Client: I have a nanobody design against a bacterial BrnT family toxin.

The target sequence is: MISWSRPCTFAAVHITGFHWDEGNINKSPEKHNVENWECEQIFFNEPLIILDDPKHSLTEKRWAVFGKTEAYRLIIVIFTKRGKLLRVISAIDMNQKERQFYEKNG

The starting nanobody is: EVQLVESGGGVVQPGGSLRLSCVASRITELSPAMAWYRQTPGNQRDWLATILSSGSAGYADSVKGRFTVSRDNAKNTVYLQMNSLRPEDTALYYCRDKIRNYWGQGTLVTVSS

Predicted structure:
């Protein structure tokens, strides 16, 4: 069960970039066929729905973003912050319930 | 309020090249996300390419390998280098500031067959 909370004020204008290294650069492309560029672009496409991810915040605060690519692919990206950089942890296509949630609330 | 002005369109033969420019004025910094689209009569605008302030860029499959987007932050300008042009590339080309959600008025590219 995902715990819902109102997201912190988040504005894409404050993103200066993304943090990619060997630990994350091939993870989503290889596991879920979501390219790193697809993960990046959704932060700049409306609508965005950003939720806290408290169940996975034992070591580092995480968020989930529901968004769409320019090709209208609907994905969820799990990410954390490293200063003004965002670090993608994982990305996956939305399932049917998640698409309904996104379309209703976006 | 930002103003976007596209230029560089014109008539070109198939296989030719054009370089489009999009100058953003009335702002101090170019948007973190700038994009190019094109539109043919009777159709929706098609996304072509996006460039982020990080330098990351992405392309629609139809133009990948032929078009290159770039930005010059000092000049508040975004470019679209279009190579190996085809008649189906004939369209009105738009620049978009994705954060402020502003569009330019477009520049016409005609690829004669």
């Amino acid at each position: 069960m995902i715990s819902w909370s109102r997201p912190c004020t988040f504005a894409a204008v404050h993103i200066t970039g993304f943090h990619w290294d060997e630990g994350n650069i091939n993870k989503s492309p290889e596991k879920h066929n979501v390219e790193n560029w697809e993960c990046e672009q959704i932060f700049f496409n409306e609508p965005l729905i950003i939720l806290d991810d408290p169940k996975h915040s034992l070591t580092e605060k995480r968020w989930a973003v529901f968004g769409k690519t320019e090709a209208y692919r609907l994905i969820i990206v799990i990410f954390t912050k490293r200063g003004k950089l965002l670090r993608v942890i994982s990305a996956i296509d939305m399932n049917q319930k998640e698409r309904q949630f996104y379309e209703k609330n976006g | 309020e930002v103003q976007l002005v596209e230029s560089g369109g014109g008539v070109v033969q198939p296989g030719g090249s054009l370089r489009l420019s999009c100058v953003a004025s009335r702002i101090t910094e170019l948007s973190p996300a700038m994009a190019w689209y094109r539109q043919t009569p009777g159709n929706q605008r098609d996304w072509l390419a996006t460039i982020l302030s990080s330098g990351s860029a992405g392309y629609a499959d139809s133009v990948k390998g032929r078009f290159t987007v770039s930005r010059d932050n000092a000049k508040n300008t975004v470019y679209l280098q279009m190579n190996s042009l085809r008649p189906e590339d004939t369209a009105l080309y738009y620049c978009r500031d994705k954060i402020r959600n502003y569009w330019g008025q477009g520049t016409l590219v005609t690829v004669s067959s």

How does it sit?

Consultant: The structures and binding outcomes here are all computed, not measured. Numbering runs sequentially along each chain, with no antibody scheme. The nanobody covers a helical patch and nearby loops. Its P32 and A33 in CDR1, L52 in CDR2 and I99 in CDR3 gather around the target's F44. Its T50, L52 and S56 lie against target W37, and S56 hydrogen-bonds to target E40. Binder K98 forms a salt bridge with target E70, which framework residue W47 also touches.

Client: The first mutant combines A33->I in CDR1 and G58->Q in CDR2. The alanine rests on target F44, and the glycine only grazes target W37. What happens?

Consultant: It is far less likely to bind, by the model, and has no reliable pose. Both edits add bulk, so crowding is plausible, but neither can be singled out.

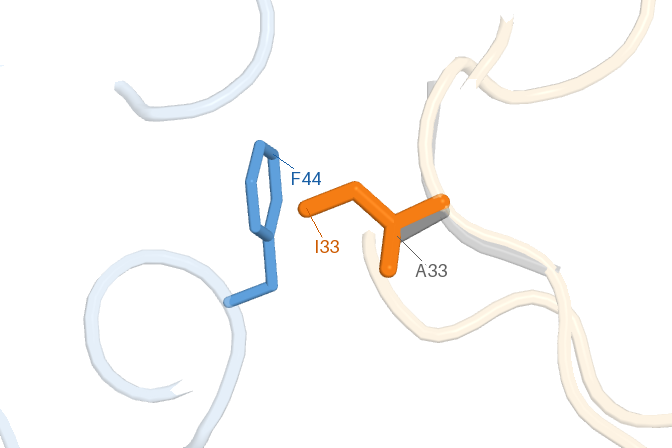
A33->I beside target F44, with the old side chain gray, the new one orange and target residues blue. Only one of the repeated predictions is pictured each time, with dashes for its possible hydrogen bonds; the text goes by what most predictions agree on, which may be fewer bonds.

Client: What about K98->R in CDR3? Besides pairing with target E70, the lysine hydrogen-bonds to target N45.

Consultant: Predicted affinity decreases sharply, and the complex is too uncertain to read contacts from. Arginine keeps the positive charge, so I infer that lysine's slimmer shape matters too.

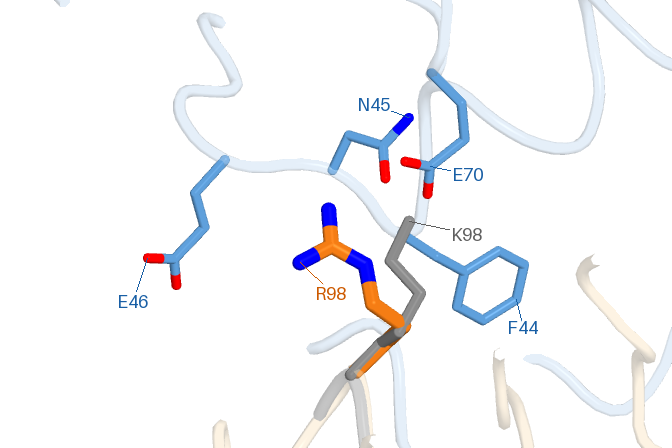
K98->R with target F44, N45, E46 and E70.

Client: And P32->I in CDR1, where the proline touches target V13 and F44?

Consultant: That scores far below the start, with no dependable placement on the target. A bulkier hydrophobic side chain may not suit this spot, though there are no contacts to confirm it.

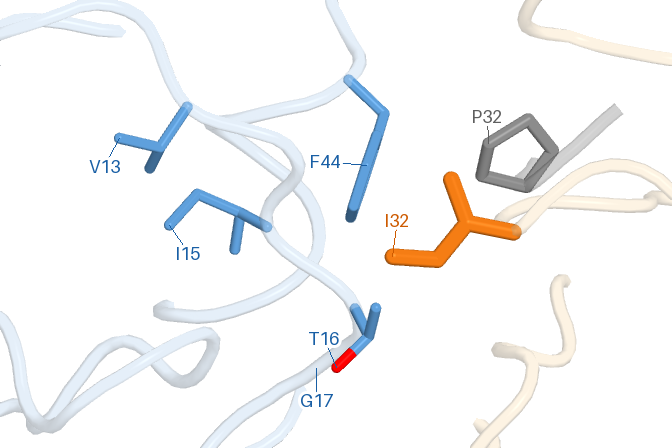
P32->I near target V13, I15, T16 and F44.

Client: Suppose K98->R comes with S56->I. That CDR2 serine contacts target W37 and E40, while the lysine bonds to target N45 and E70.

Consultant: The predicted loss is large, and no convincing pose emerges. Isoleucine lacks serine's hydrogen-bonding hydroxyl, but the arginine alone has a similar outcome, so this says little about position 56.

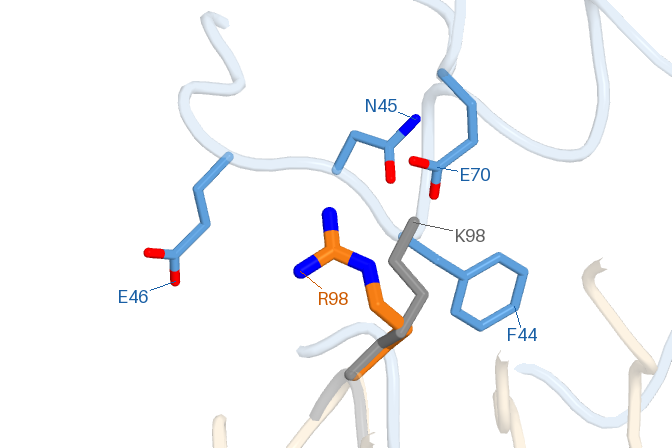
K98->R among target F44, N45, E46 and E70.

Client: Next are L52->I and S54->K, both in CDR2. The leucine lies against target W37, E40 and F44, and the serine has no consistent contact.

Consultant: This mutant is predicted to bind more tightly and becomes the current lead, with both edits. I52 trades target W37 for F18, and K54 reaches target T16. Binder W47 picks up target W37 and Q41, binder T50 leaves W37, and the S56 backbone bonds to target E40. Isoleucine's branching and lysine's reach may seat the loop better, but I can't divide the credit.

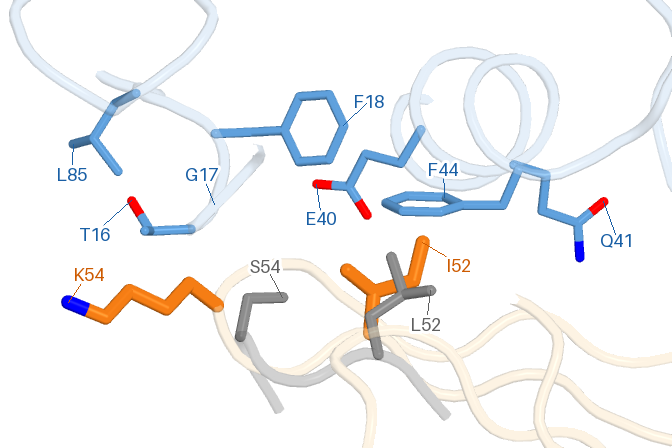
L52->I and S54->K with target T16, F18, E40 and F44.

Client: On that design, what does P32->T do? The proline now just brushes target I15.

Consultant: Predicted affinity increases, so T32 joins the current lead. It hydrogen-bonds to the backbone of target I15 and nestles against target T16 and F44. Threonine is compact and has a hydroxyl, which proline and isoleucine lack, and that probably suits an exposed stretch of backbone.

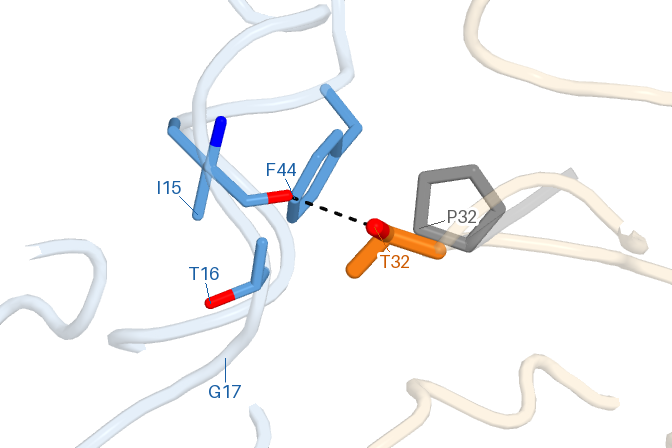
P32->T with target I15, T16, G17 and F44.

Client: How about A57->L in CDR2 with K98->S? The alanine skims target W37. The lysine now lies along target F44 as well as bonding to N45 and E70.

Consultant: The mutant falls far below the current lead in score, and its position is unresolved. Serine is uncharged and too short to reproduce the salt bridge, a likely cause, although the leucine could contribute.

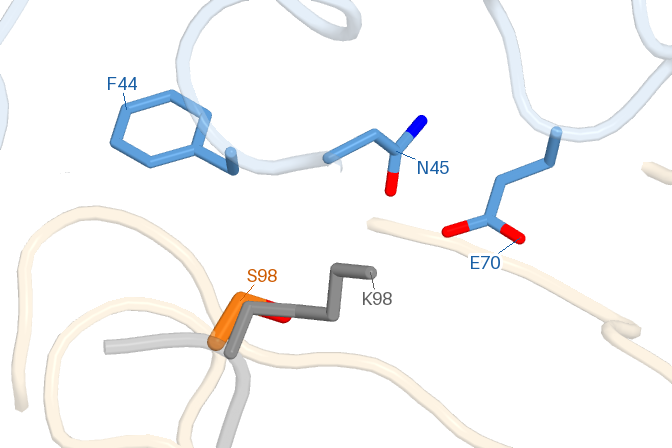
K98->S near target F44, N45 and E70.

Client: Take I52->L with K98->G. The isoleucine touches target F18, E40 and F44, and the lysine has those same partners, F44, N45 and E70.

Consultant: By the model, binding becomes much less likely, with no trustworthy pose. The start accommodates leucine at 52, so I suspect the removal of the lysine side chain more, though the edits aren't separated.

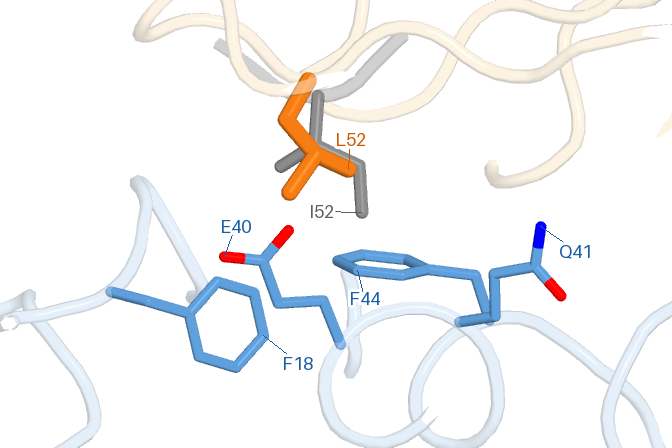
I52->L with target F18, E40, Q41 and F44.

Client: And K98->R alone on the current lead, with the lysine still meeting target F44, N45 and E70?

Consultant: It is predicted to bind more weakly. Arginine keeps those contacts, but the nanobody shifts. Binder T32 loses its bond to target I15, and both T32 and A33 leave target F44, while CDR2 gains contact with target I25, N36 and W37. Accommodating the broader charged group seems to cost CDR1 its hold.

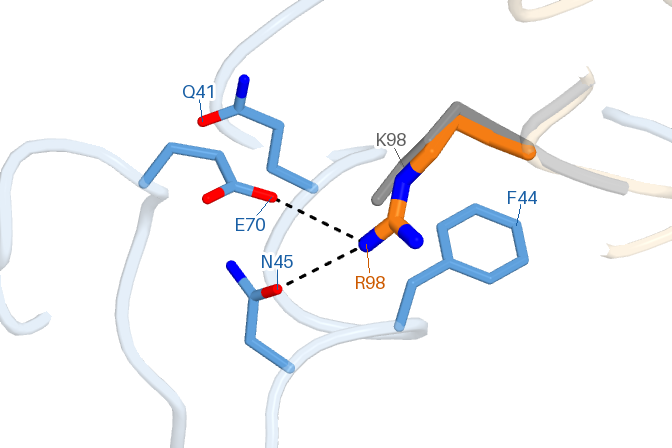
K98->R with target Q41, F44, N45 and E70.

Client: What of S56->N with G58->P? The serine touches target W37 and bonds to E40 through both side chain and backbone. The glycine is in faint contact with target W37 and Q41.

Consultant: That is a predicted loss. N56 preserves the bonds to target E40, P58 settles against target W37, and binder K54 gains a backbone bond with target T16. However, binder W47 loses target W37 and Q41. The rigid proline may disturb that neighboring packing, but its effect isn't isolated.

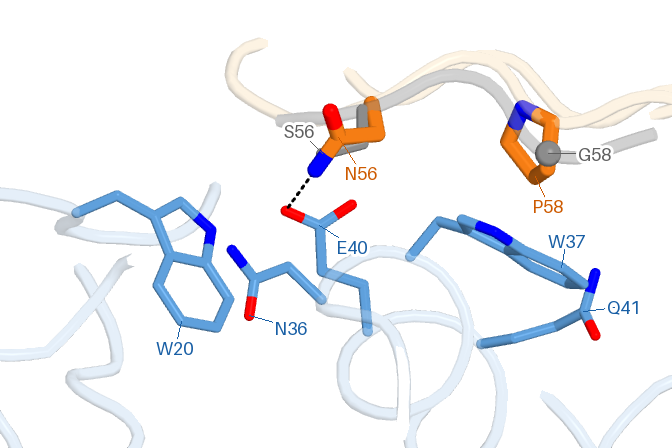
S56->N and G58->P with target W20, N36, W37, E40 and Q41.

Client: Now pair S56->N with A33->N. The serine again contacts target W37 and E40, and the alanine sits on target F44.

Consultant: This one scores above the current lead and replaces it, carrying both asparagines forward. The pose shifts: N33 hydrogen-bonds to target E40, and N56 to the backbone of target W37. Binder A57 adds a backbone bond to W37, and I52 gains target N36 and W37. Binder T32 gives up target I15 and F44, and W47 gives up Q41. With N33 satisfying the glutamate, CDR2 may be free to bond elsewhere, so the gain belongs to the pair.

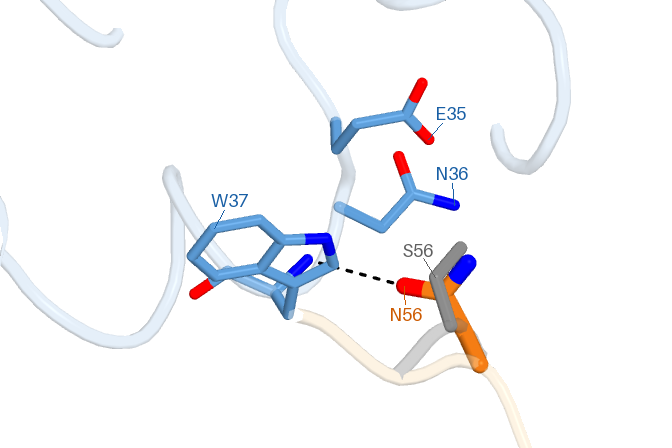
S56->N with target E35, N36 and W37.

Client: What follows from N33->A with I52->F? The asparagine bonds to target E40, and the isoleucine lies against target N36, W37 and E40.

Consultant: Predicted affinity decreases steeply. The nanobody moves, putting A33 on target F44 and F52 against target W37, E40, Q41 and F44. The bond from position 33 to E40 disappears, as do those from binder N56 and A57 to target W37. The added aromatic packing apparently cannot make up for them.

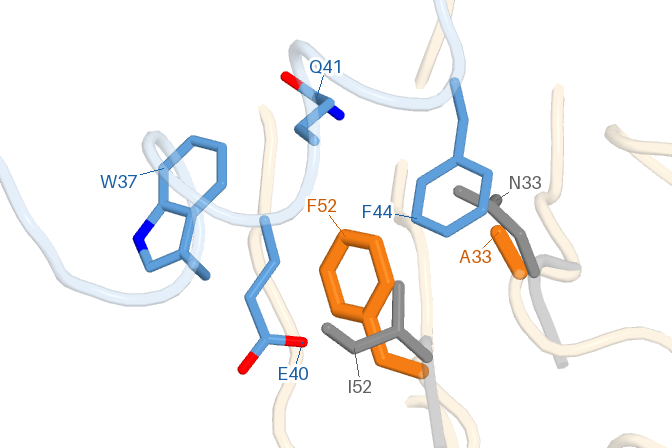
I52->F and N33->A with target W37, E40, Q41 and F44.

Client: How does K98->P fare? In this pose the lysine rests on target F44 and pairs with target E70.

Consultant: It is predicted to bind far more weakly. Proline still touches F44, but the salt bridge is gone and the pose shifts. Coming from a single edit, this supports a role for the charge pair, although proline may also distort CDR3.

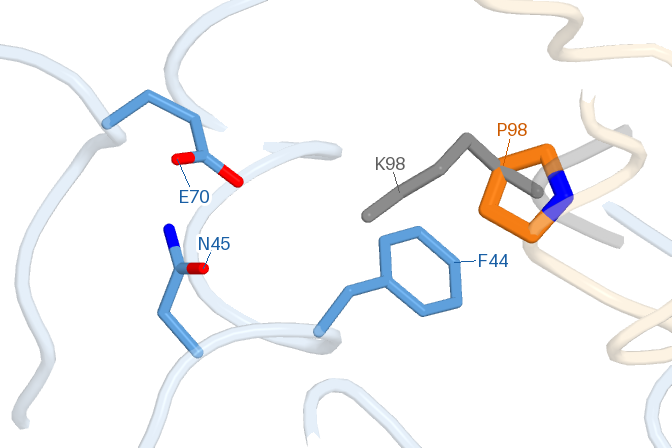
K98->P with target F44, N45 and E70.

Client: Consider N56->H with I99->K. The asparagine bonds to the backbone of target W37, and the CDR3 isoleucine touches target T16 and F44.

Consultant: The result is a large predicted loss. H56 contacts target I25 and N36 instead, and K99 retains only F44. Binder N33 swaps its bond to target E40 for contact with F44, while K98 regains target N45. The lost bonds could explain it, as could placing a charge beside a hydrophobic ring.

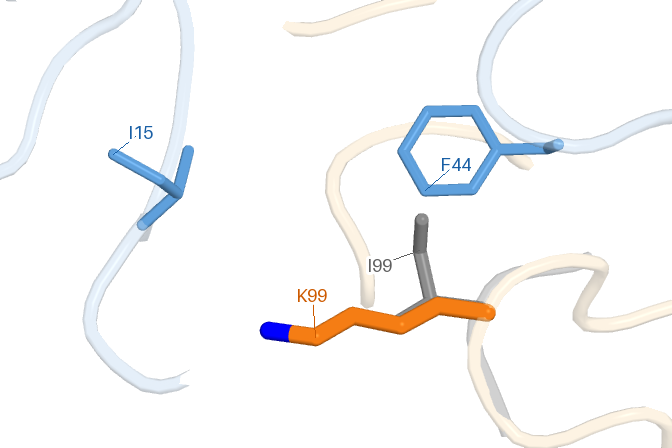
I99->K with target I15 and F44.

Client: And G58->D with I99->P? The glycine hardly meets target W37, while the isoleucine covers target T16 and F44.

Consultant: This mutant is much less likely to bind, by the model, and cannot be placed with confidence. Aspartate brings negative charge toward an acidic helix, and proline shortens the side chain and constrains CDR3. Either might be responsible.

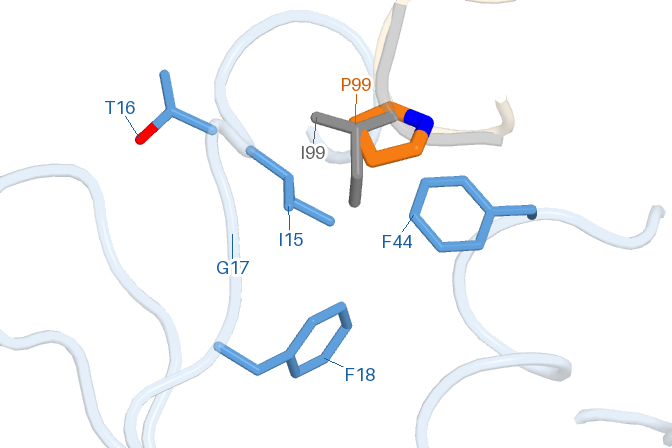
I99->P near target I15, T16, F18 and F44.

Client: What about N33->G with N56->K? Those asparagines bond to target E40 and the target W37 backbone, respectively.

Consultant: It scores below the current lead. G33 scarcely reaches E40. K56 bonds to target N26 and the I25 backbone and touches N36, while binder K54 gains target W20. These new contacts seem worth less than the ones the asparagines make.

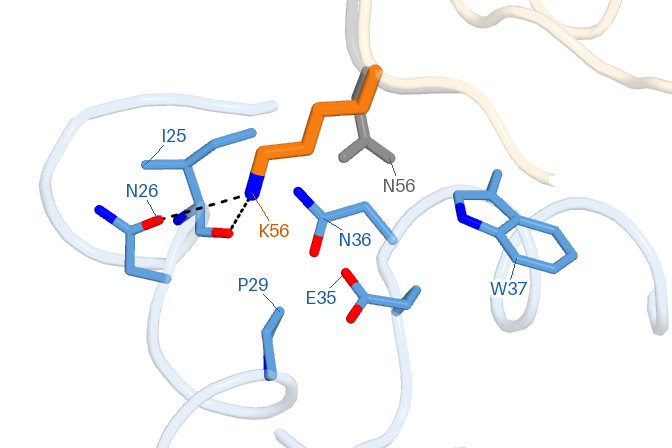
N56->K with target I25, N26, N36 and W37.

Client: Then there is A57->P, where the alanine's backbone hydrogen-bonds to target W37.

Consultant: Predicted affinity is essentially unchanged, and the current lead keeps its alanine. Proline, which has no backbone NH, only grazes W37. Binder N56 switches its bond from target W37 to E35, and K54 meets target W20. Those contacts may compensate, suggesting that the bonds to W37 are replaceable.

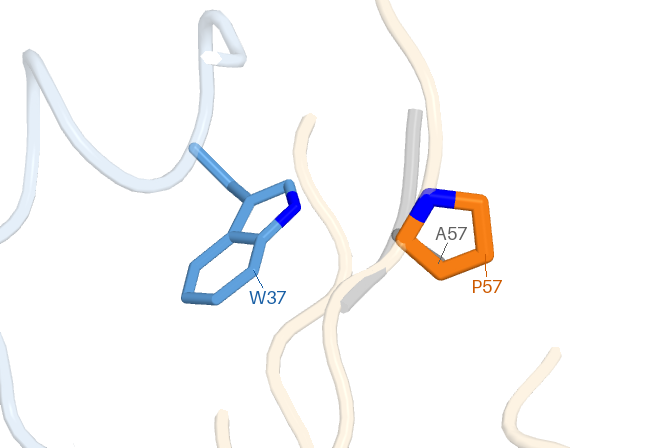
A57->P beside target W37.

Client: What do N56->Y and G58->I do together? The asparagine bonds to the target W37 backbone, and the glycine lightly touches that residue.

Consultant: Predicted affinity drops a long way, leaving no credible pose. Two bulky replacements may crowd CDR2 against the helix, but there are no contacts to show which matters.

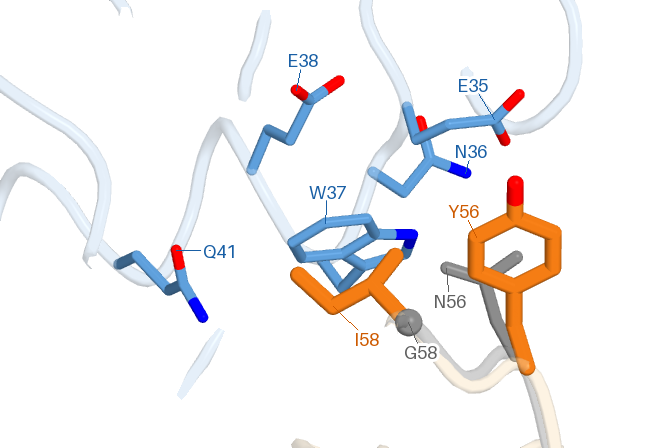
N56->Y and G58->I with target E35, N36, W37, E38 and Q41.

Client: Which design comes out best overall?

Consultant: The one carrying P32->T, A33->N, L52->I, S54->K and S56->N. It scores far above the start and has a confidently predicted interface.

Its sequence is: EVQLVESGGGVVQPGGSLRLSCVASRITELSTNMAWYRQTPGNQRDWLATIISKGNAGYADSVKGRFTVSRDNAKNTVYLQMNSLRPEDTALYYCRDKIRNYWGQGTLVTVSS

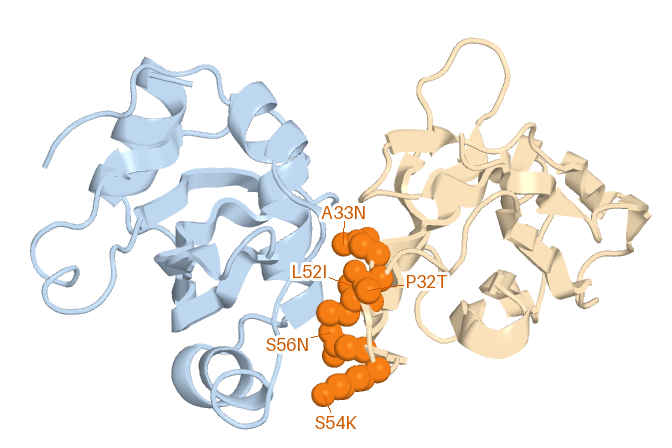
The whole final complex, with the target pale blue, the binder pale orange and side chains that differ from the start as orange spheres.

Client: So what does this target want from a binder?

Consultant: The predictions favor hydrophobic cover for the target's W37 and F44, with polar partners for its E40 and E70. Lysine at binder position 98 has the strongest support: it lies along F44 and pairs with E70, and even arginine scores lower. Binder I99 covers target T16 and F44, while I52 fits against target N36, W37 and E40. Compact polar side chains suit binder positions 33 and 56, where asparagines bond to target E40 and the W37 backbone, beside binder A57's backbone bond to W37.

The unedited binder residues matter to the modelled interface too: W47 meets target W37 and E70, Y37 bonds to E70, and T50 bonds to target Q41. Binder T32 and K54 arrive with predicted gains, though neither is a main contact in the final pose.

The predictions argue against replacing K98 or putting isoleucine at 32. They also disfavor bulky residues at 33, 52 and 56, and replacing G58 or I99, but those warnings are less certain because each comes from paired edits.